# Minibinder changes against a Streptococcus ABC transporter ATP-binding domain protein

Target: MDQPDLIIFDEASSGLDLFAREKLLRQIHHIKQLDHAPTMIYVTHHAEEITKDITHVLLLKHGQVVEQGPKENILTPHILSQFYQAPVSLIDLGDERLFVKPDIRNDKDNKLK

Starting binder: SSKIIIILIYSPESDEENEELVKAIEEIIDKNPPSLVVLRKLSKEDIRKIAEYAKKKGKSVSILKDEES

Predicted complex (target, then binder):
């Protein structure tokens, strides 16, 4: 048996420049296309690494699992805003990427003494 | 069969994150025990824990080191 059943990527993009990160995400896409594609776990602090290849999401905050399930149940503005404790939007950047966008305008408008 | 699970972490400073991350991965392994696990760039101690657990549930574990850029 020369192919893995499970691959875990833990902060594999940490310290990588933009292009090296994109190479990693493309490598994951290619692995998904294999006839015997393994289960893959991708651990990151960076929501911009969420691609359309993702099937499930687990949110870990301050050492606790706060949400988990199929991506369509978890990747919503409401859940992600609660997770980050700030308003966020989800922007579809095309075929391969979903981008989580902070909305910091409300923080500026909410300046009180 | 073919799942891609992203684990998003939001906490700037907590060693407890690593313990819950390991538990979450172990639960995924329990549901679908692998025959071969490849670990890329996990932290030093977490790699050992996950490898030991995977060996108990799977048959073999490989750790691949990527080229550093």
């Amino acid at each position: 048996m020369d192919q893995p059943d499970l691959i875990i990527f833990d902060e594999a993009s940490s310290g990588l420049d933009l292009f090296a990160r994109e190479k990693l995400l493309r490598q994951i896409h290619h692995i998904k296309q294999l006839d015997h594609a393994p289960t893959m776990i991708y651990v990151t602090h960076h929501a911009e690494e969420i691609t359309k290849d993702i099937t499930h999401v687990l949110l870990l905050k301050h050492g606790q699992v706060v949400e988990q399930g199929p991506k369509e149940n978890i990747l919503t503005p409401h859940i992600l805003s609660q997770f980050y404790q700030a308003p966020v939007s989800l922007i579809d950047l095309g075929d391969e990427r979903l981008f989580v966008k902070p909305d910091i305008r409300n923080d500026k408008d909410n300046k009180l003494k | 069969s073919s799942k891609i699970i992203i684990i998003l972490i939001y906490s700037p400073e907590s060693d407890e994150e690593n313990e819950e991350l390991v538990k979450a991965i172990e639960e995924i392994i329990d549901k679908n025990p692998p025959s071969l696990v490849v670990l890329r760039k996990l932290s030093k101690e977490d790699i050992r824990k996950i490898a030991e657990y995977a060996k108990k549930k799977g048959k073999s574990v490989s750790i691949l080191k990527d080229e550093e850029s």

All structures and binding changes here are a computational model's predictions, not measurements.

## I6F and L39F

I6 lies in the binder's first strand and L39 in its second; neither has assignable contacts, since the starting binder cannot be placed reliably. The predicted verdict is neutral, and the baseline stays. The candidate's placement is just as uncertain, so it reveals little about either site.

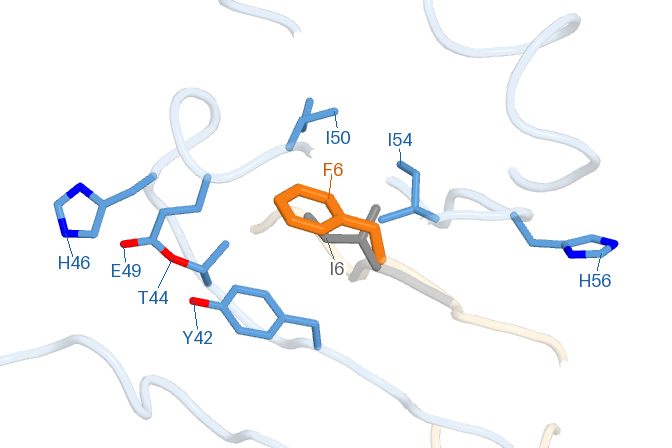
I6F near target Y42, I50 and I54, with the old side chain gray, the new one orange and target residues blue. Here and below, any dashes link polar atoms that lie close in one sampled model; the discussion ignores those that don't recur across predictions.

## I9N and Y10F

Both residues follow the binder's first strand, still without defined contacts. With these changes, the binder is predicted to bind far more avidly, and both enter the baseline. N9 makes a backbone hydrogen bond to target T44 and touches L60. F10 bonds to target L60's backbone and rests against K61, F83 and Y84. A polar strand ending and an aromatic anchor may together settle the binder, though their contributions cannot be separated.

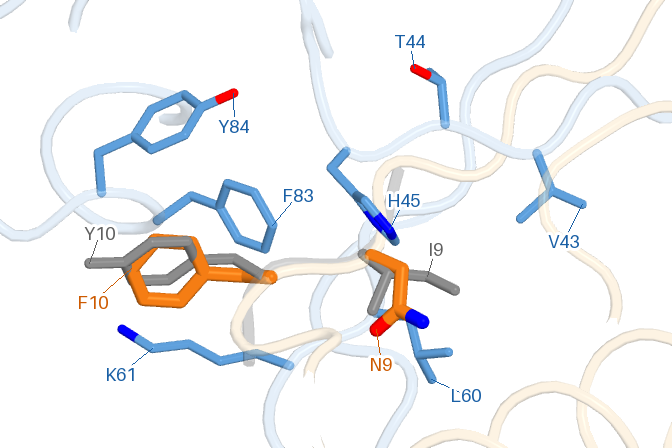
I9N and Y10F with target T44, L60, K61, F83 and Y84.

## I6V and K59H

Binder I6 nestles among target Y42, T44, I50, I54 and V57, while loop residue K59 touches target D5. This candidate is expected to bind less tightly than the baseline. V6 retains its backbone bonds, but packs against only target I50 and I54; H59 still meets D5. Valine probably underfills the pocket, although losing lysine's charge beside an aspartate could also matter.

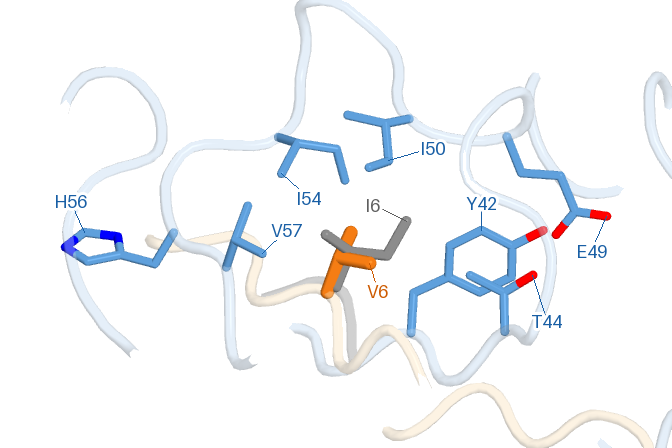
I6V among target Y42, T44, I50, I54 and V57.

## P34A and R40F

Binder P34, in a loop, grazes target D5. Second-strand R40 contacts target E11 and L24, hydrogen-bonds to Y42 and forms a salt bridge with E49. The pair sharply weakens predicted affinity. A34 remains peripheral, and F40 touches only target V43. Losing arginine's polar network is the likeliest cause, though neighboring binder S35 also loses contacts.

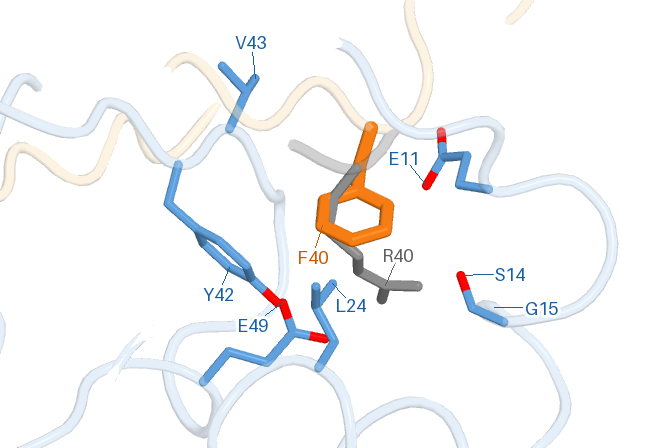
R40F with target E11, Y42, V43 and E49.

## K3R and L39F

First-strand K3 bonds to target M40's backbone and leans on H56. Binder L39 sits against target F9, I28 and Y42, pairing with the backbone of I41 and V43. The modelled interaction suffers badly, and the binder no longer has a reliable placement. Since K3R preserves charge, crowding by phenylalanine is the more plausible explanation, but remains unproven.

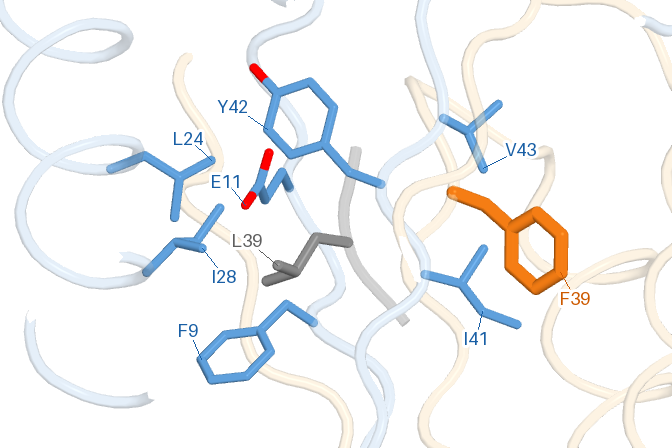
L39F, overlaid on the earlier pose, near target F9, I28 and Y42.

## A54K and D66K

A54, in the binder's second helix, brushes target L6; loop residue D66 lightly touches target D10 and E11. The computed verdict is a large loss, with no dependable binding position. Lysine might seem suited to those acidic neighbors, and such faint contacts do not explain the result.

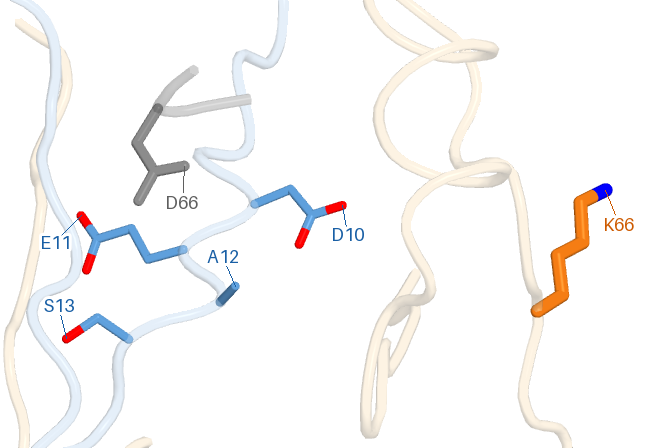
D66K, overlaid on the earlier pose, beside target D10 and E11.

## E20S and K41Q

E20, in the binder's first helix, meets target G63, and loop residue K41 hydrogen-bonds to target S14's backbone. With both replaced, the binder is expected to bind far less avidly. Its position becomes uncertain. Serine's weaker helix preference could contribute, but the contacts identify no clear cause.

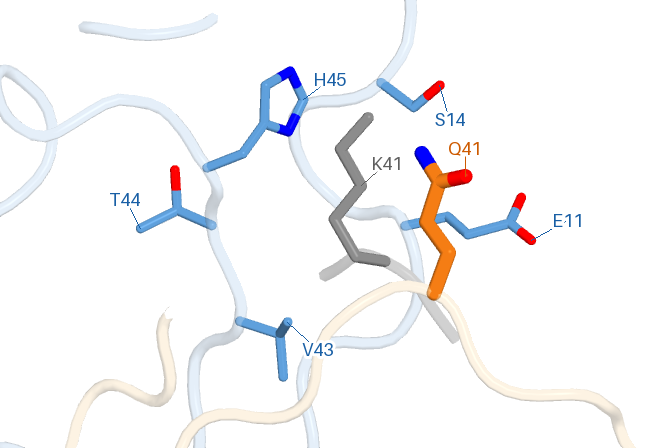
K41Q near target E11 and S14.

## I4N and L64Y

First-strand I4 lies among target I28, K32, M40, D53 and I54. L64, in the binder's third strand, covers target I7 and F9. The candidate is predicted to bind much less tightly than the baseline, and cannot be placed with confidence. Asparagine probably suits the largely hydrophobic pocket poorly, while tyrosine may be too bulky at 64.

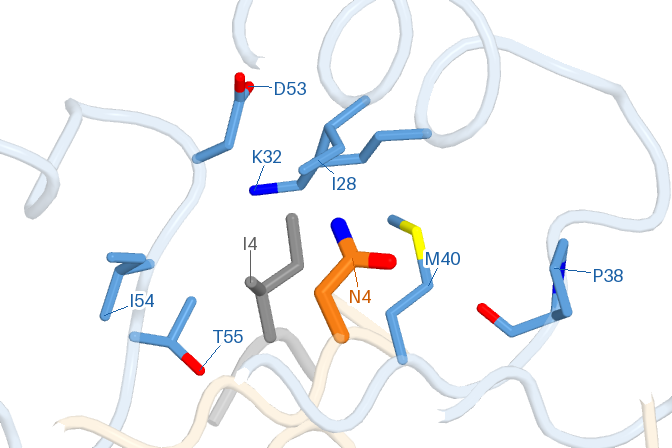
I4N among target I28, K32, M40 and I54.

## K41G and L42F

Binder K41 bonds to target S14's backbone, and its loop neighbor L42 skims target I8. These changes improve predicted affinity and join the baseline. G41 makes a backbone hydrogen bond with target E11, and F42 settles against V43. Glycine's flexibility may extend strand pairing while the ring adds hydrophobic contact. Evidently the lysine is dispensable in this combination.

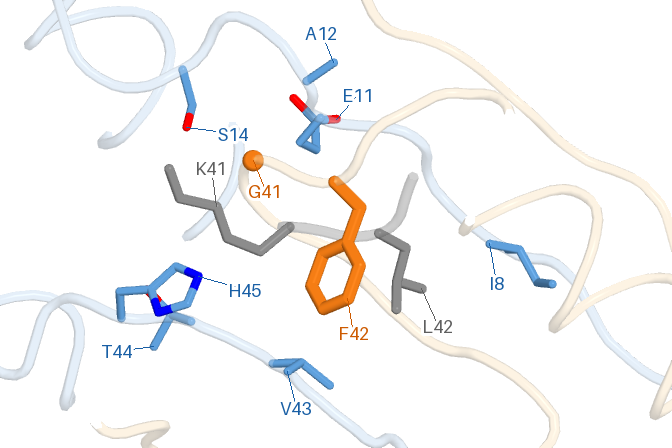
K41G and L42F with target E11, S14 and V43.

## N9L and I47T

Binder N9 bonds to target T44's backbone and hydrogen-bonds with H45; second-helix I47 touches target D10. The predicted interaction suffers, so the baseline stands. The binder shifts, with L9 packing against target V43, T44, H45 and L60 but losing the H45 hydrogen bonds, and T47 making no lasting contact. The extra packing apparently fails to offset these losses.

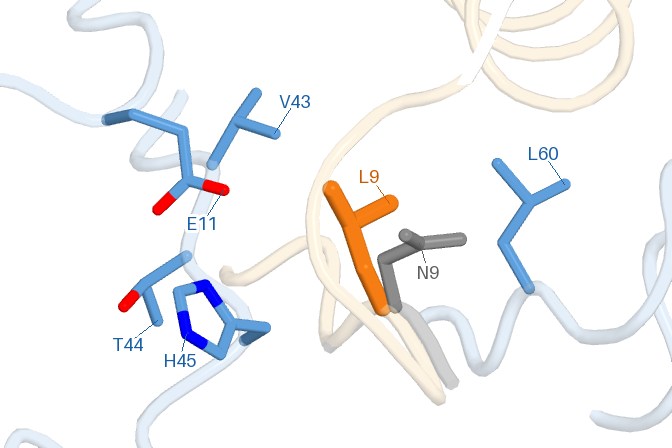
N9L with target V43, T44, H45 and L60.

## V37Y and L39F

In the binder's second strand, V37 touches target L6 and pairs with I7 and F9. Binder L39 now contacts target I8 and V43, pairing with F9 and E11. The modelled verdict is a heavy loss. Y37 pairs instead with target L6 and I8, and F39 with I8. The strand has slipped out of register, plausibly to accommodate the larger rings.

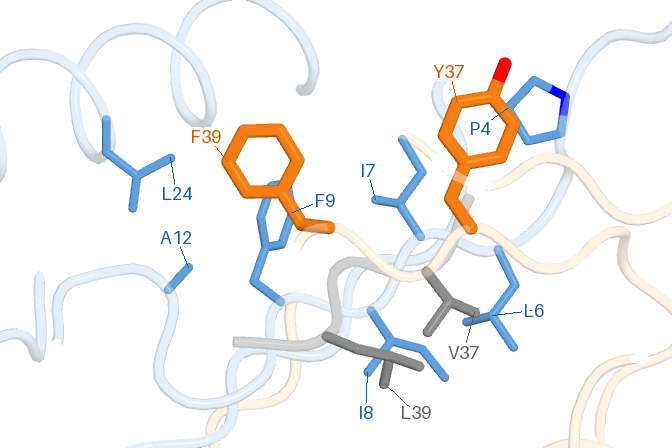
V37Y and L39F, with the old binder overlaid on the new pose, near target L6, I8 and F9.

## V37E and D66H

Binder V37 rests on target L6, while D66 bonds to target D10's backbone and sits near the similarly charged E11. With these changes, predicted binding is far less avid, and no reliable placement emerges. Any relief of repulsion at 66 may be outweighed by putting a charge into a hydrophobic strand contact at 37.

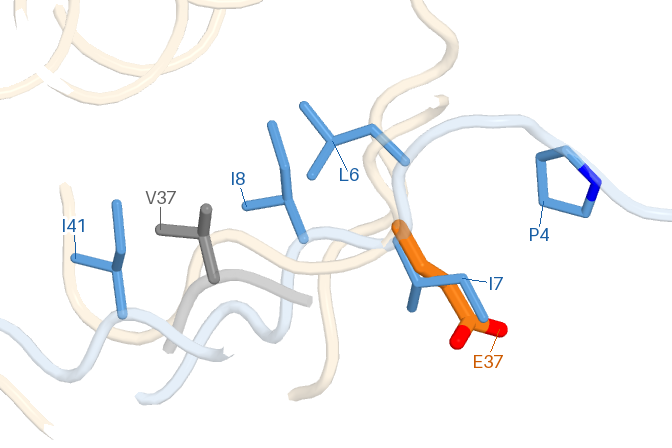
V37E, overlaid on the earlier pose, near target L6, I7 and I8.

## A24V and L64N

First-helix A24 touches target L60 and G63. Binder L64 covers target I7 and F9 and pairs with I8 and D10. The candidate is expected to bind much less tightly than the baseline. V24 meets target L58 instead, and N64 holds no consistent contact. Together with L64Y, this suggests that 64 wants a medium-sized nonpolar side chain, though neither change is tested alone.

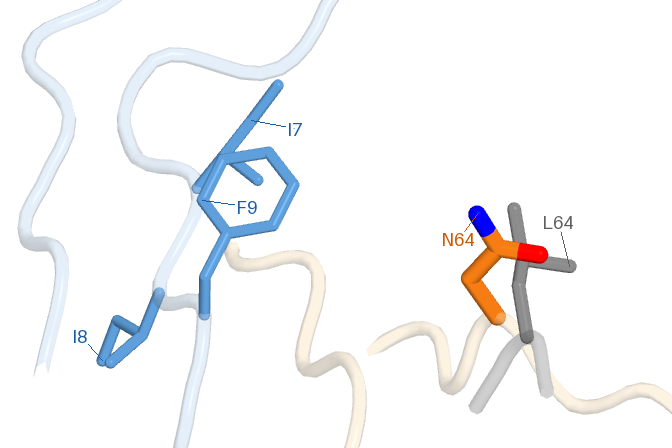
L64N beside target I7, I8 and F9.

## I4L and L36M

Binder I4 contacts target K32, M40, D53 and I54; second-strand L36 contacts target I7, F9 and M40. The pair raises computed affinity and is carried forward. L4 keeps its neighbors and also reaches target I28. M36 gives up target I7 but adds I31, P38 and a backbone bond to T39. Both remain hydrophobic and probably fit this region more closely.

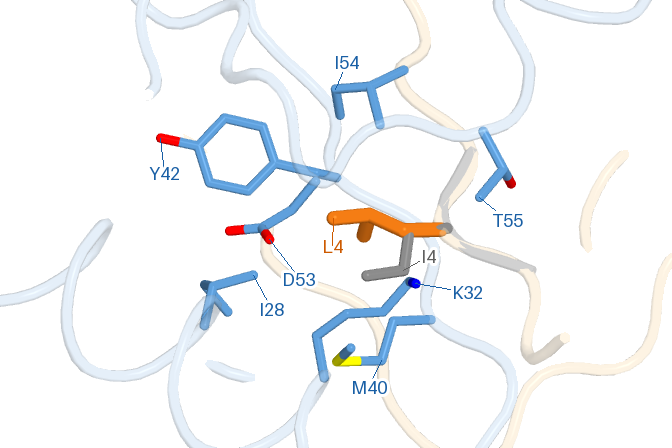
I4L among target I28, K32, M40 and I54.

## S11I and K55R

Binder loop residue S11 glances off target H45, and second-helix K55 has no persistent target contact. The modelled interaction suffers, leaving the baseline in place. I11 packs against target H45, R55 stays unengaged, and other contacts appear elsewhere. These contacts do not account for the decline.

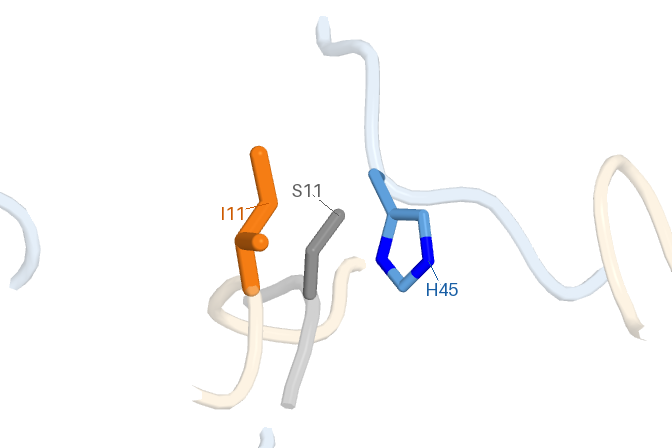
S11I beside target H45.

## N9L and V37I

Binder N9 bonds to target T44's backbone and touches H45; V37 rests on target L6 and pairs with I7 and F9. The predicted verdict is a large loss. L9 adds packing against target V43 and L60, but I37 loses its backbone bonds. Even one extra carbon may disturb this strand, although N9L, common to two weaker candidates, could share responsibility.

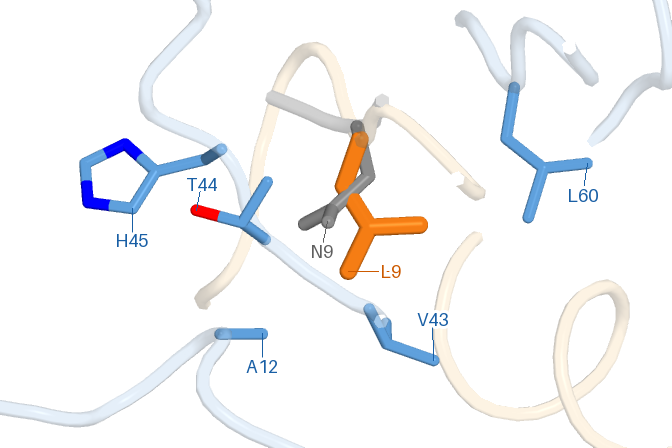
N9L with target V43, T44, H45 and L60.

## The resulting design and what the predictions favor

The best design carries I4L, I9N, Y10F, L36M, K41G and L42F. It has a confidently modelled interface and is predicted to bind far better than the start.

Final binder: SSKLIIILNFSPESDEENEELVKAIEEIIDKNPPSMVVLRGFSKEDIRKIAEYAKKKGKSVSILKDEES

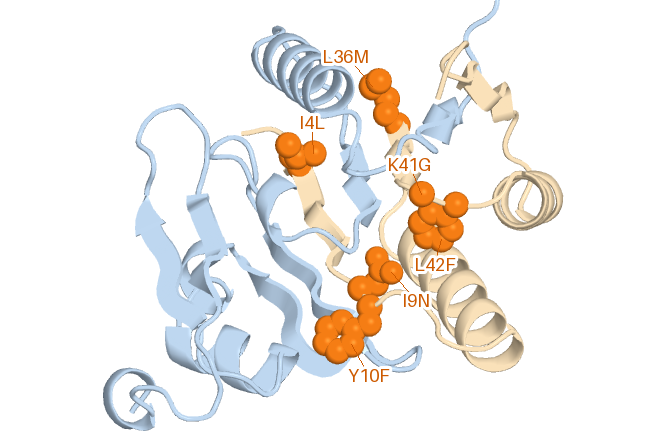
The final complex, with the target pale blue, the binder pale orange and changed side chains as orange spheres.

The predictions favor extensive backbone pairing. The binder's first strand runs between target M40–T44 and T55–L60, its second between target I7–E11 and T39–V43, and its third along target L6–D10. Because all changes come in pairs, individual side-chain preferences remain inferences.

On the binder, the model favors aliphatic residues that fill their sites: leucine at 4 against target I28 and M40, isoleucine at 6 against Y42 and I50, and methionine at 36 against F9 and I31. It also favors compact V37, L39 and L64 along the paired strands. At the strand ends, it prefers polar N9 by target H45, aromatic F10 against target F83 and Y84, R40 bridging to target E49, and flexible G41 followed by F42.

The predictions argue against polar or charged replacements at binder 4, 37 and 64, rings at 37, 39, 40 and 64, and shrinking I6. Added hydrophobic contact at 9 or 11 brings no predicted gain in the combinations tried, nor does replacing D66 despite its acidic neighbors.